The surface covered by the binder was a set of β-strands and their adjoining loops on an allene oxide cyclase barrel-like domain-containing protein from Flavobacteriaceae. It was rich in threonine and valine, with tyrosines, prolines and a few charged residues among them. The binder was a nanobody (VHH). All structures and outcomes here came from a computer model, not from measurement, and real binding may differ.

Target sequence: MKTKTTLLVAIIAVLFSCSPEHNESNMDSLVLDREGETSGDPVTLYQTDLMAGQNILMGYVRVDLVNGEIVVTYQSDGDWVIEETHLFIGELNQLPTNNGGNPKIGQFPYIGTHPAGTTTVAYTGQSMLTGQCVYVAAHAVVTNTISGQSETAWGAGVPIGGNSWAMMFEVCN

Starting nanobody: QVQLVESGGGLVQAGGSLRLSCAASGFTTSVAQMYWYRQAPGKEREWVAAIVLVFGITEYADSVKGRFTISRDNAKNTVYLQMNSLKPEDTAVYYCYVPQRGHYWGQGTQVTVSA

Predicted structure:
Amino acid sequence: MKTKTTLLVAIIAVLFSCSPEHNESNMDSLVLDREGETSGDPVTLYQTDLMAGQNILMGYVRVDLVNGEIVVTYQSDGDWVIEETHLFIGELNQLPTNNGGNPKIGQFPYIGTHPAGTTTVAYTGQSMLTGQCVYVAAHAVVTNTISGQSETAWGAGVPIGGNSWAMMFEVCN
Amino acid sequence: QVQLVESGGGLVQAGGSLRLSCAASGFTTSVAQMYWYRQAPGKEREWVAAIVLVFGITEYADSVKGRFTISRDNAKNTVYLQMNSLKPEDTAVYYCYVPQRGHYWGQGTQVTVSA
């Protein structure tokens, strides 16, 4: 059943069609096996700090639009690695919280356990139309490889609420 | 419904090659990241290789670096593990894992490397 998002695809295709590279759309591959030289290169919508234990800058969270889909990337730097991630992308009223307003990270829809030494984690979320906005709550469990310190980390933004220091941020296309 | 299906395992002589595939279906969005793991008899499951599909970023466990290559075919929604210069120590069940909307594991494919 292809009730095609034909309008969206047509808009994107029109952008490709309006480029002087009409011939190229038939010859160029949009697949990643061309080393990421696709015409669907990421467009960064937002970036914020990834904070461990409230006060430690240990990386960033970046939000890109790639082929109409939102992509959220955790990037650690220095001596920090990412053990687990719990990610929410959506409308504010859909954010899982308990009665006290604390986020229920176990109910966040995007979850992962990552190999030892992981410094980059990405998730593909929903399609985003021009002018659309979503909230992002980006949680991670992180470890410093030098000290062995393990911390909760959040992409910096506004408080979610409740008794925790958990944060969220809004991203618009 | 989400499915991950590994294939391409088999019996091979040491020094030989195999190519494993993991076909992903039923995800409502593009898959952003995929891992290969393996589990030898009596051992814990261990990570082998990772790819961040949207950016083409790859990483490998030290034990396989230089011998194994992870790649993607977007048209087929499939990720590959090319395994060269195989050793008996590579004998294991190989699993693909996708952390997307939950923890998704394939059922695994057996690789046996004979001396």

Residues are numbered sequentially along each chain, not by an antibody scheme. Every change was made in the nanobody, on the running best, which at first was the starting design.

In round 1, Tyr35Asp in CDR1 was predicted to weaken binding greatly. The tyrosine had hydrogen-bonded to target His114 and rested against target Pro115, whereas the aspartate only grazed the proline. The nanobody shifted, and its Arg101 lost a hydrogen bond to target Tyr110, although new bonds formed to target Thr119 and Thr124. Aromatic rings sit well on proline, and a short, charged side chain probably could not replace that cover.

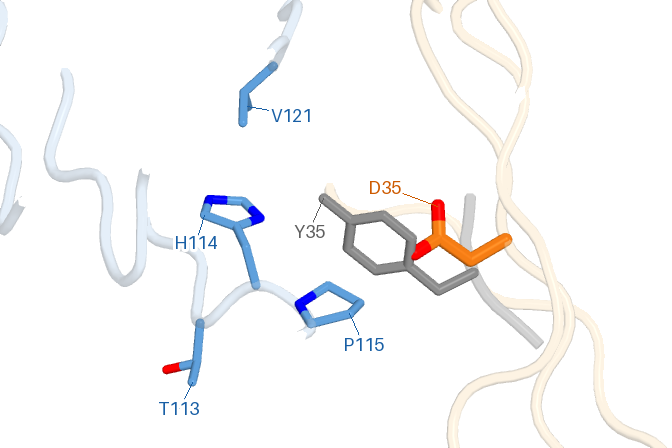
Tyr35Asp beside target His114 and Pro115, with the old side chain in gray, the new one in orange and target residues in blue. Only one of the repeated predictions is pictured each time, with dashes for its possible hydrogen bonds; the text counts only contacts that most of the models share.

Round 2 tried Phe55Asn in CDR2, and the design was much less likely to bind, by the model. The phenylalanine had lain against target Thr73, on a strand. With asparagine, the nanobody could not be placed reliably, which suggested that a small polar group was a poor substitute for the ring.

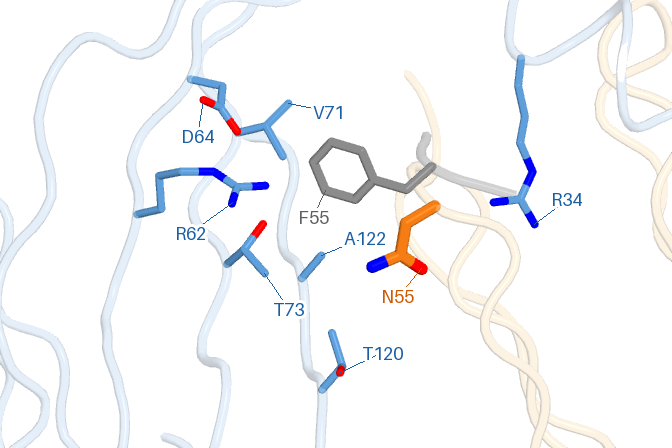
Phe55Asn with target Arg62, Asp64, Val71 and Thr73.

In round 3, Leu53Tyr + His103Tyr reduced predicted binding. Leu53 in CDR2 had only brushed target Leu32, and the tyrosine there found no lasting partner. In CDR3, Tyr103 lay against target Ile111 and Gly112 as the histidine had. The nanobody moved, losing packing against target Thr124 and Leu32. The larger rings added no new contact, but the loss could not be assigned to either one.

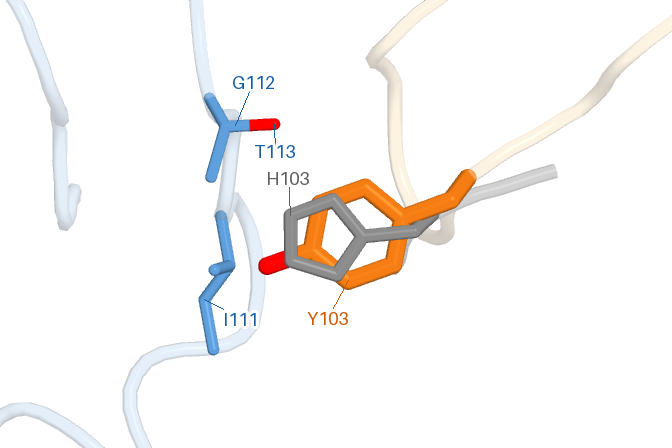
His103Tyr beside target Ile111, Gly112 and Thr113.

The design in round 4, Val52Ile + Tyr97Phe, was predicted to bind worse. In CDR2, the longer isoleucine packed against target Thr120 and Ala122, which valine had hardly reached. In CDR3, removing the hydroxyl of Tyr97 removed its hydrogen bond to the backbone of target Thr113. The pose shifted, and nanobody His103 came off target Ile111. The lost bond may have outweighed the added packing, though the changes were not tested apart.

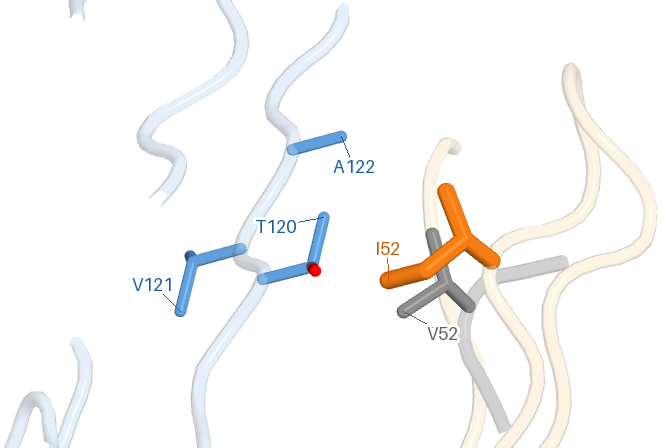
Val52Ile with target Thr120, Val121 and Ala122.

Round 5 made Ser30Arg in CDR1, which was predicted to weaken binding. Serine had backbone hydrogen bonds with target Glu69 and Thr124, and its side chain also bonded to Glu69. Arginine kept the backbone bonds and formed a salt bridge with that glutamate, while nanobody Asn74 lost contact with target Leu32. A long, flexible side chain may have cost more to fix in place than the charge pair returned.

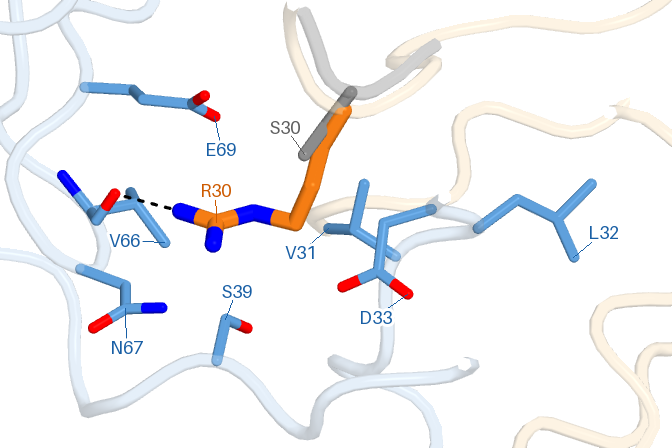
Ser30Arg near target Val66, Asn67 and Glu69.

In round 6, Val31Pro in CDR1 improved predicted binding. Like valine, the proline only skimmed target Thr124, so the differences lay elsewhere. Nanobody Thr29 moved its packing from target Thr124 to Glu69, and nanobody Gln33 and Ile57 settled against target Ala122 and Thr120, respectively. Packing against target Leu32 and a hydrogen bond to target Tyr110 were lost. Proline restricts the backbone, and it may have held CDR1 in a shape that suited the strand opposite. This design became the running best.

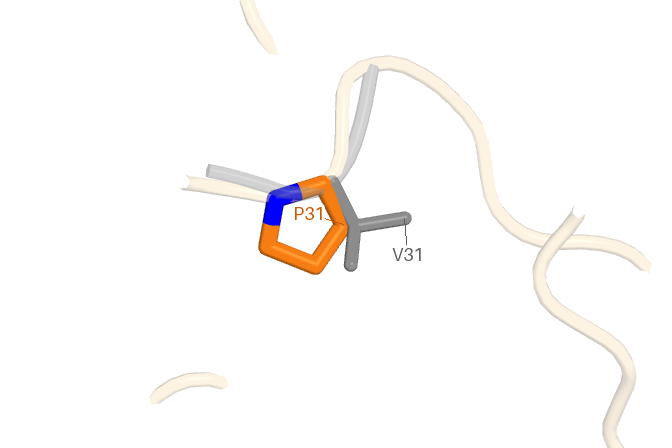
Val31Pro, with no target residue near enough to be drawn.

Round 7 tried Pro31Ile, and the design was predicted to bind far worse. Isoleucine had the same faint contact with target Thr124. However, nanobody Thr29 and Gln33 lost their packing on target Glu69 and Ala122, and nanobody His103 lost a hydrogen bond to the backbone of target Ile111. Contacts that had arrived with proline left with it, consistent with a role in shaping the loop.

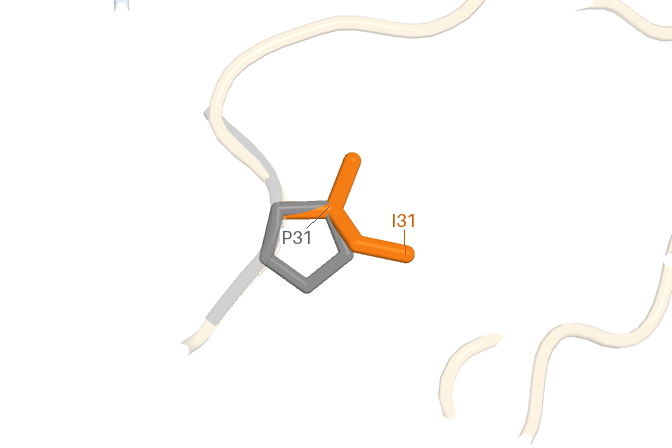
Pro31Ile, with no target residue within drawing distance.

In round 8, Ala32Gln in CDR1 made the design much less likely to bind, by the model. Alanine had nestled against target Ala122, Tyr123 and Thr124. Glutamine hydrogen-bonded to Thr124 but left Ala122, and the nanobody shifted so that its Thr29 and Ser30 lost their contacts with target Glu69. There was probably room for little more than a methyl group where the loop met this strand.

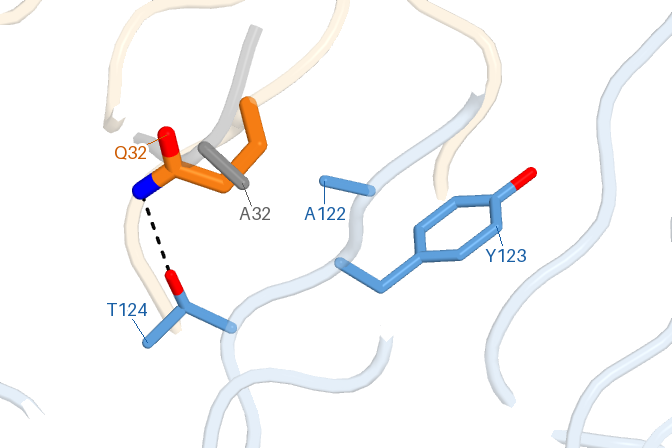
Ala32Gln against target Ala122, Tyr123 and Thr124.

Round 9 made His103Tyr alone, and predicted binding was sharply reduced. In the running best, the histidine hydrogen-bonded to the backbone of target Ile111, while tyrosine simply leaned on Ile111 and Gly112. The pose moved, gaining hydrogen bonds to target Thr124 and Tyr110 but losing contacts with target Glu69 and Arg62. The smaller ring apparently placed a polar atom where the target backbone could use it.

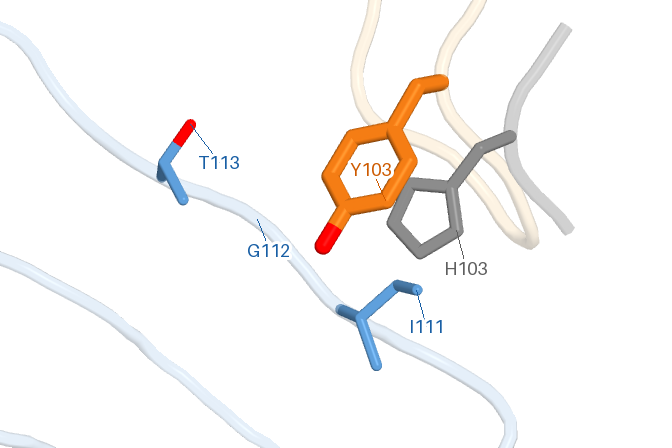
His103Tyr with target Ile111, Gly112 and Thr113.

In round 10, Phe55Tyr was predicted to weaken binding. By then the phenylalanine lay against target Pro42, Arg62 and Thr73. Tyrosine kept Pro42 but traded the others for packing on target Val71 and a hydrogen bond to target Asp64. The nanobody slid, making some new contacts while its Ser30 lost hydrogen bonding to target Glu69. Satisfying the hydroxyl may have drawn the ring out of its preferred seat.

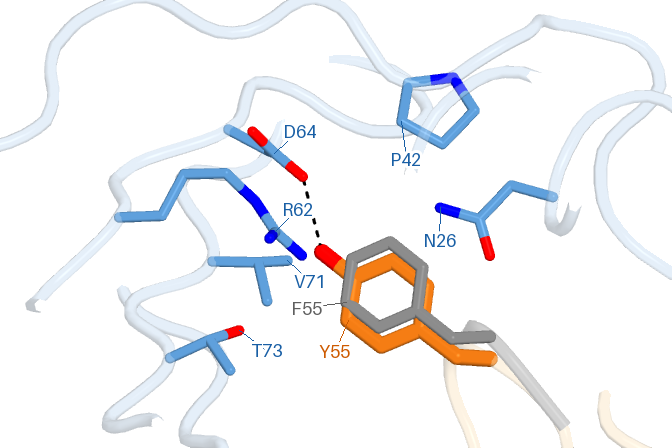
Phe55Tyr among target Pro42, Arg62, Asp64, Val71 and Thr73.

Round 11 combined Tyr35Phe + Arg101Ala, giving a design more likely to bind, by the model. Phe35 covered target Pro115 as the tyrosine had, and the hydroxyl it dropped had no longer been bonded to target His114. In CDR3, Arg101 had lain along target Pro109 and Tyr110, and alanine kept only Tyr110. No contact was gained, so the contacts did not explain the result, and neither change could be credited alone. Both were carried into the running best.

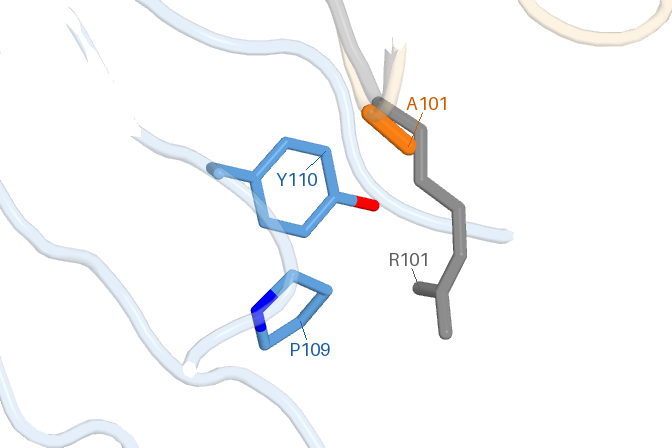
Arg101Ala beside target Pro109 and Tyr110.

In round 12, Ser30Met + Phe55Lys greatly reduced predicted binding, and the model found no dependable arrangement for the complex. Methionine lacked the hydroxyl that had bonded to target Glu69. Lysine put a positive charge where a ring had packed against target Pro42, Thr73 and the likewise positive Arg62. Either change, or both, could have been responsible.

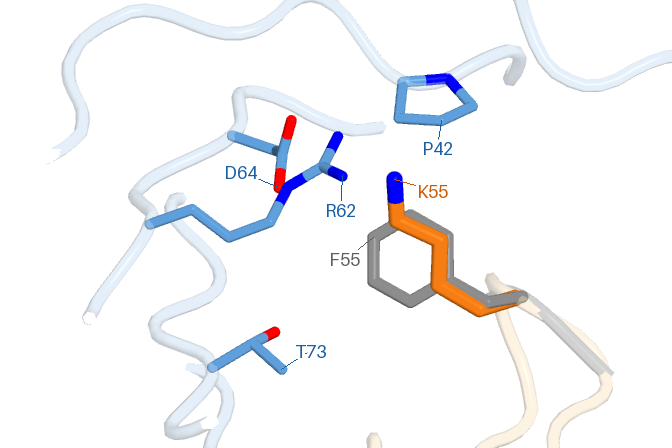
Phe55Lys, laid onto the earlier design's pose, with target Pro42, Arg62, Asp64 and Thr73.

Round 13 tried Pro31Ser, which was predicted to weaken binding severely. The proline had scarcely met target Thr124, yet with serine the position of the whole nanobody became uncertain. Serine allows much more backbone freedom, so the result again pointed to the shape of CDR1.

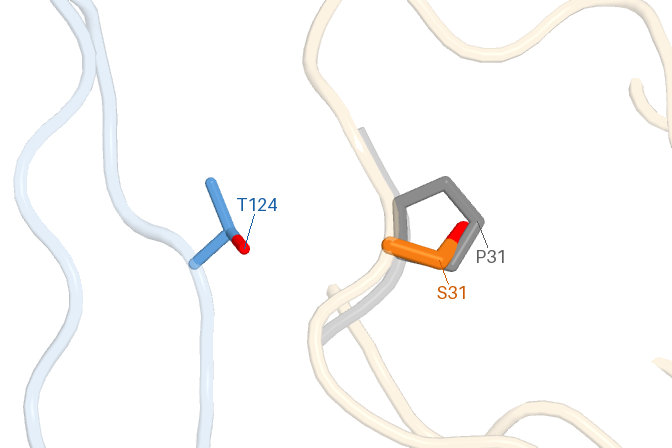
Pro31Ser, laid onto the earlier design's pose, near target Thr124.

The design in round 14, Thr29Phe + Pro31Val, was predicted to bind much worse. Thr29 in CDR1 had made only light contact with target Glu69, Thr124, Gly125 and Gln126, and Pro31 with target Thr124. The variant had no trustworthy pose from which to read new contacts. Valine had already fared worse than proline at this position, so the share owed to the bulky phenylalanine was unknown.

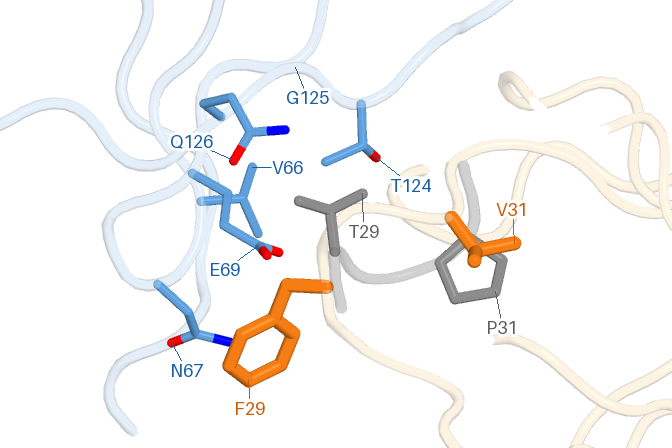
Thr29Phe + Pro31Val, laid onto the earlier design's pose, with target Glu69, Thr124, Gly125 and Gln126.

In round 15, Pro99Gln in CDR3 was predicted to strengthen binding. This proline had only grazed target Tyr123. Glutamine lay against target Gly112 and hydrogen-bonded to target His114, while nanobody Gln33 lost its packing on target Val121. Glycine leaves open space on a strand, which probably let the longer side chain bring its amide to the histidine. The change joined the running best.

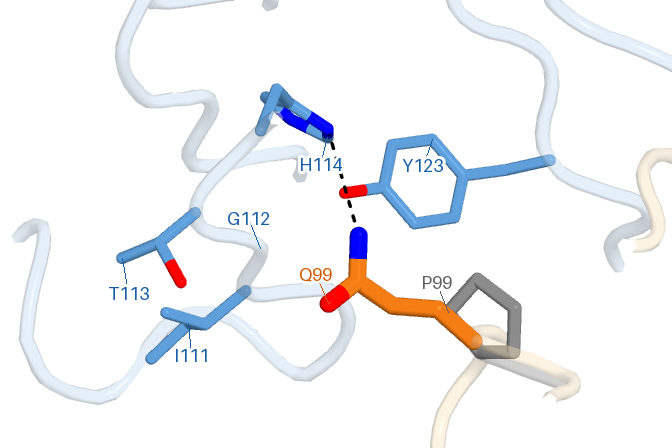
Pro99Gln with target Gly112, His114 and Tyr123.

Round 16 made Val54Thr in CDR2, and predicted binding was essentially unchanged. Valine had packed against target Pro42 and Val66, and the similarly shaped but more polar threonine kept only Pro42. The Val66 contact therefore seemed to contribute little. The running best retained valine.

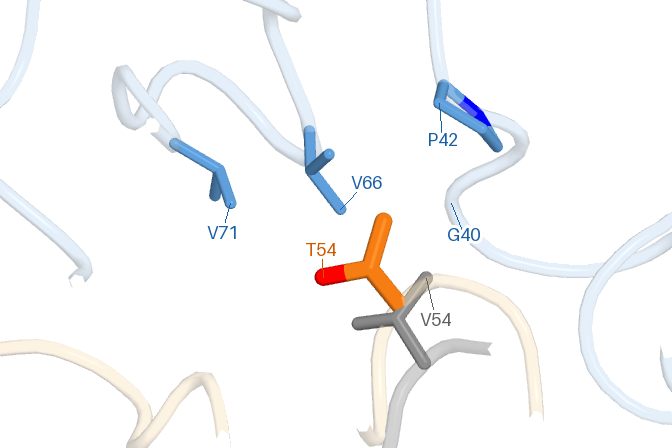
Val54Thr near target Gly40, Pro42, Val66 and Val71.

In round 17, Thr28Ser + Phe35Tyr left the design about as likely to bind, by the model. At position 28 in CDR1, either residue only brushed target Glu69, and at position 35 either ring covered target Pro115. The ring's hydroxyl thus appeared to matter little, unless the changes offset each other. Neither was carried forward.

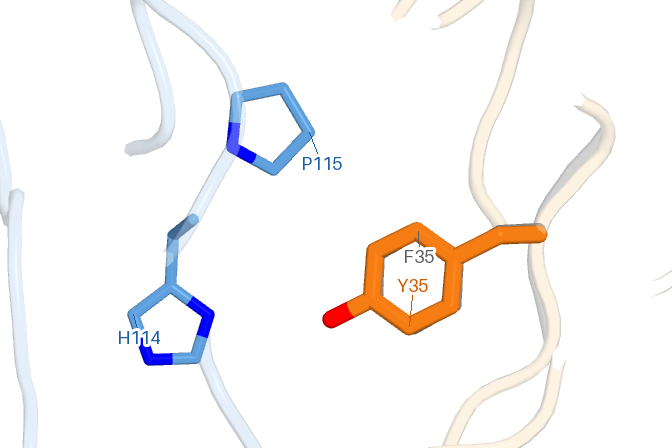
Phe35Tyr beside target His114 and Pro115.

Round 18 tried Glu59Tyr in CDR2, and the design was predicted to bind worse. Glutamate had rested on target Thr118 and hydrogen-bonded to the backbone and side chain of target Thr119. Tyrosine still bonded to Thr119 but otherwise engaged target Thr120, through packing and hydrogen bonds. Nanobody Gln33 lost its own bond to the Thr120 backbone, although packing was gained on target Val121 and Val71. The tyrosine may have displaced an existing partner while giving up the carboxylate's fit to the loop.

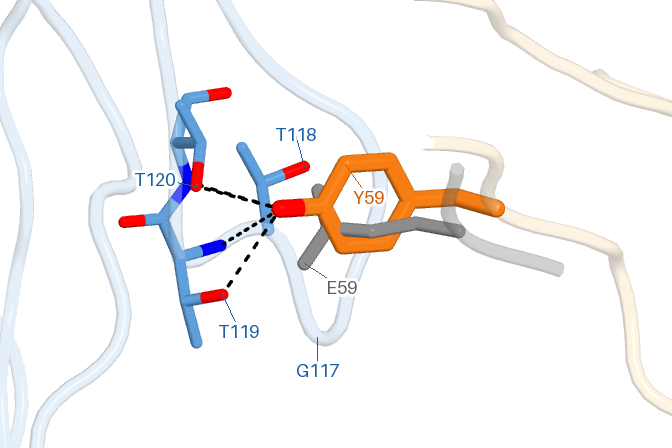
Glu59Tyr with target Thr118, Thr119 and Thr120.

The best design overall was the one from round 15, carrying Val31Pro + Tyr35Phe + Pro99Gln + Arg101Ala. It was predicted to bind far better than the starting nanobody, and its interface was modelled with confidence.

Final nanobody: QVQLVESGGGLVQAGGSLRLSCAASGFTTSPAQMFWYRQAPGKEREWVAAIVLVFGITEYADSVKGRFTISRDNAKNTVYLQMNSLKPEDTAVYYCYVQQAGHYWGQGTQVTVSA

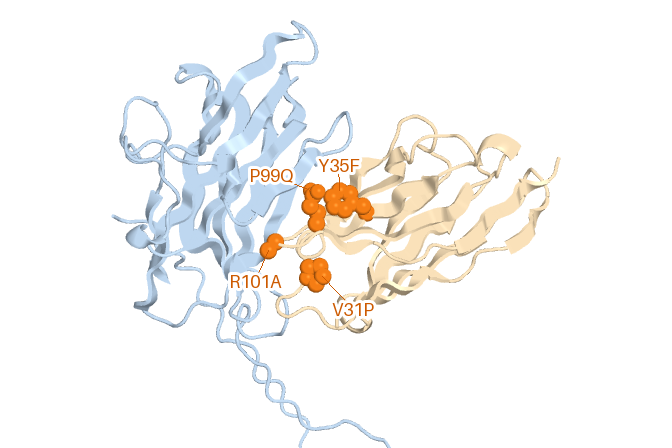
The whole final complex, with the target in pale blue, the nanobody in pale orange and the side chains that differ from the start as orange spheres.

Against this target, the predictions favored a compact CDR1 lying close to the strand from target Thr120 to Thr124. In the nanobody, that meant a small hydroxyl at position 30 for target Glu69, proline at 31, probably for loop shape, alanine at 32, and Gln33 bonded to the strand's backbone. They also favored aromatic rings on the target's prolines: phenylalanine or tyrosine at position 35 for target Pro115, and phenylalanine at 55 for target Pro42, Arg62 and Thr73. The preferred polar residues were Glu59 for target Thr119, Gln99 for target His114 and His103 for the backbone of target Ile111. Alanine sufficed at nanobody position 101, and positions 28 and 54 tolerated conservative changes.

The predictions disfavored replacing the nanobody's Pro31, enlarging the residues at positions 30 or 32, and exchanging the rings at 35 or 55 for small polar or charged side chains. They also disfavored tyrosine at 55, 59 or 103. A new hydrogen bond or salt bridge was not enough on its own, and every variant that shifted the nanobody's pose was predicted to bind worse.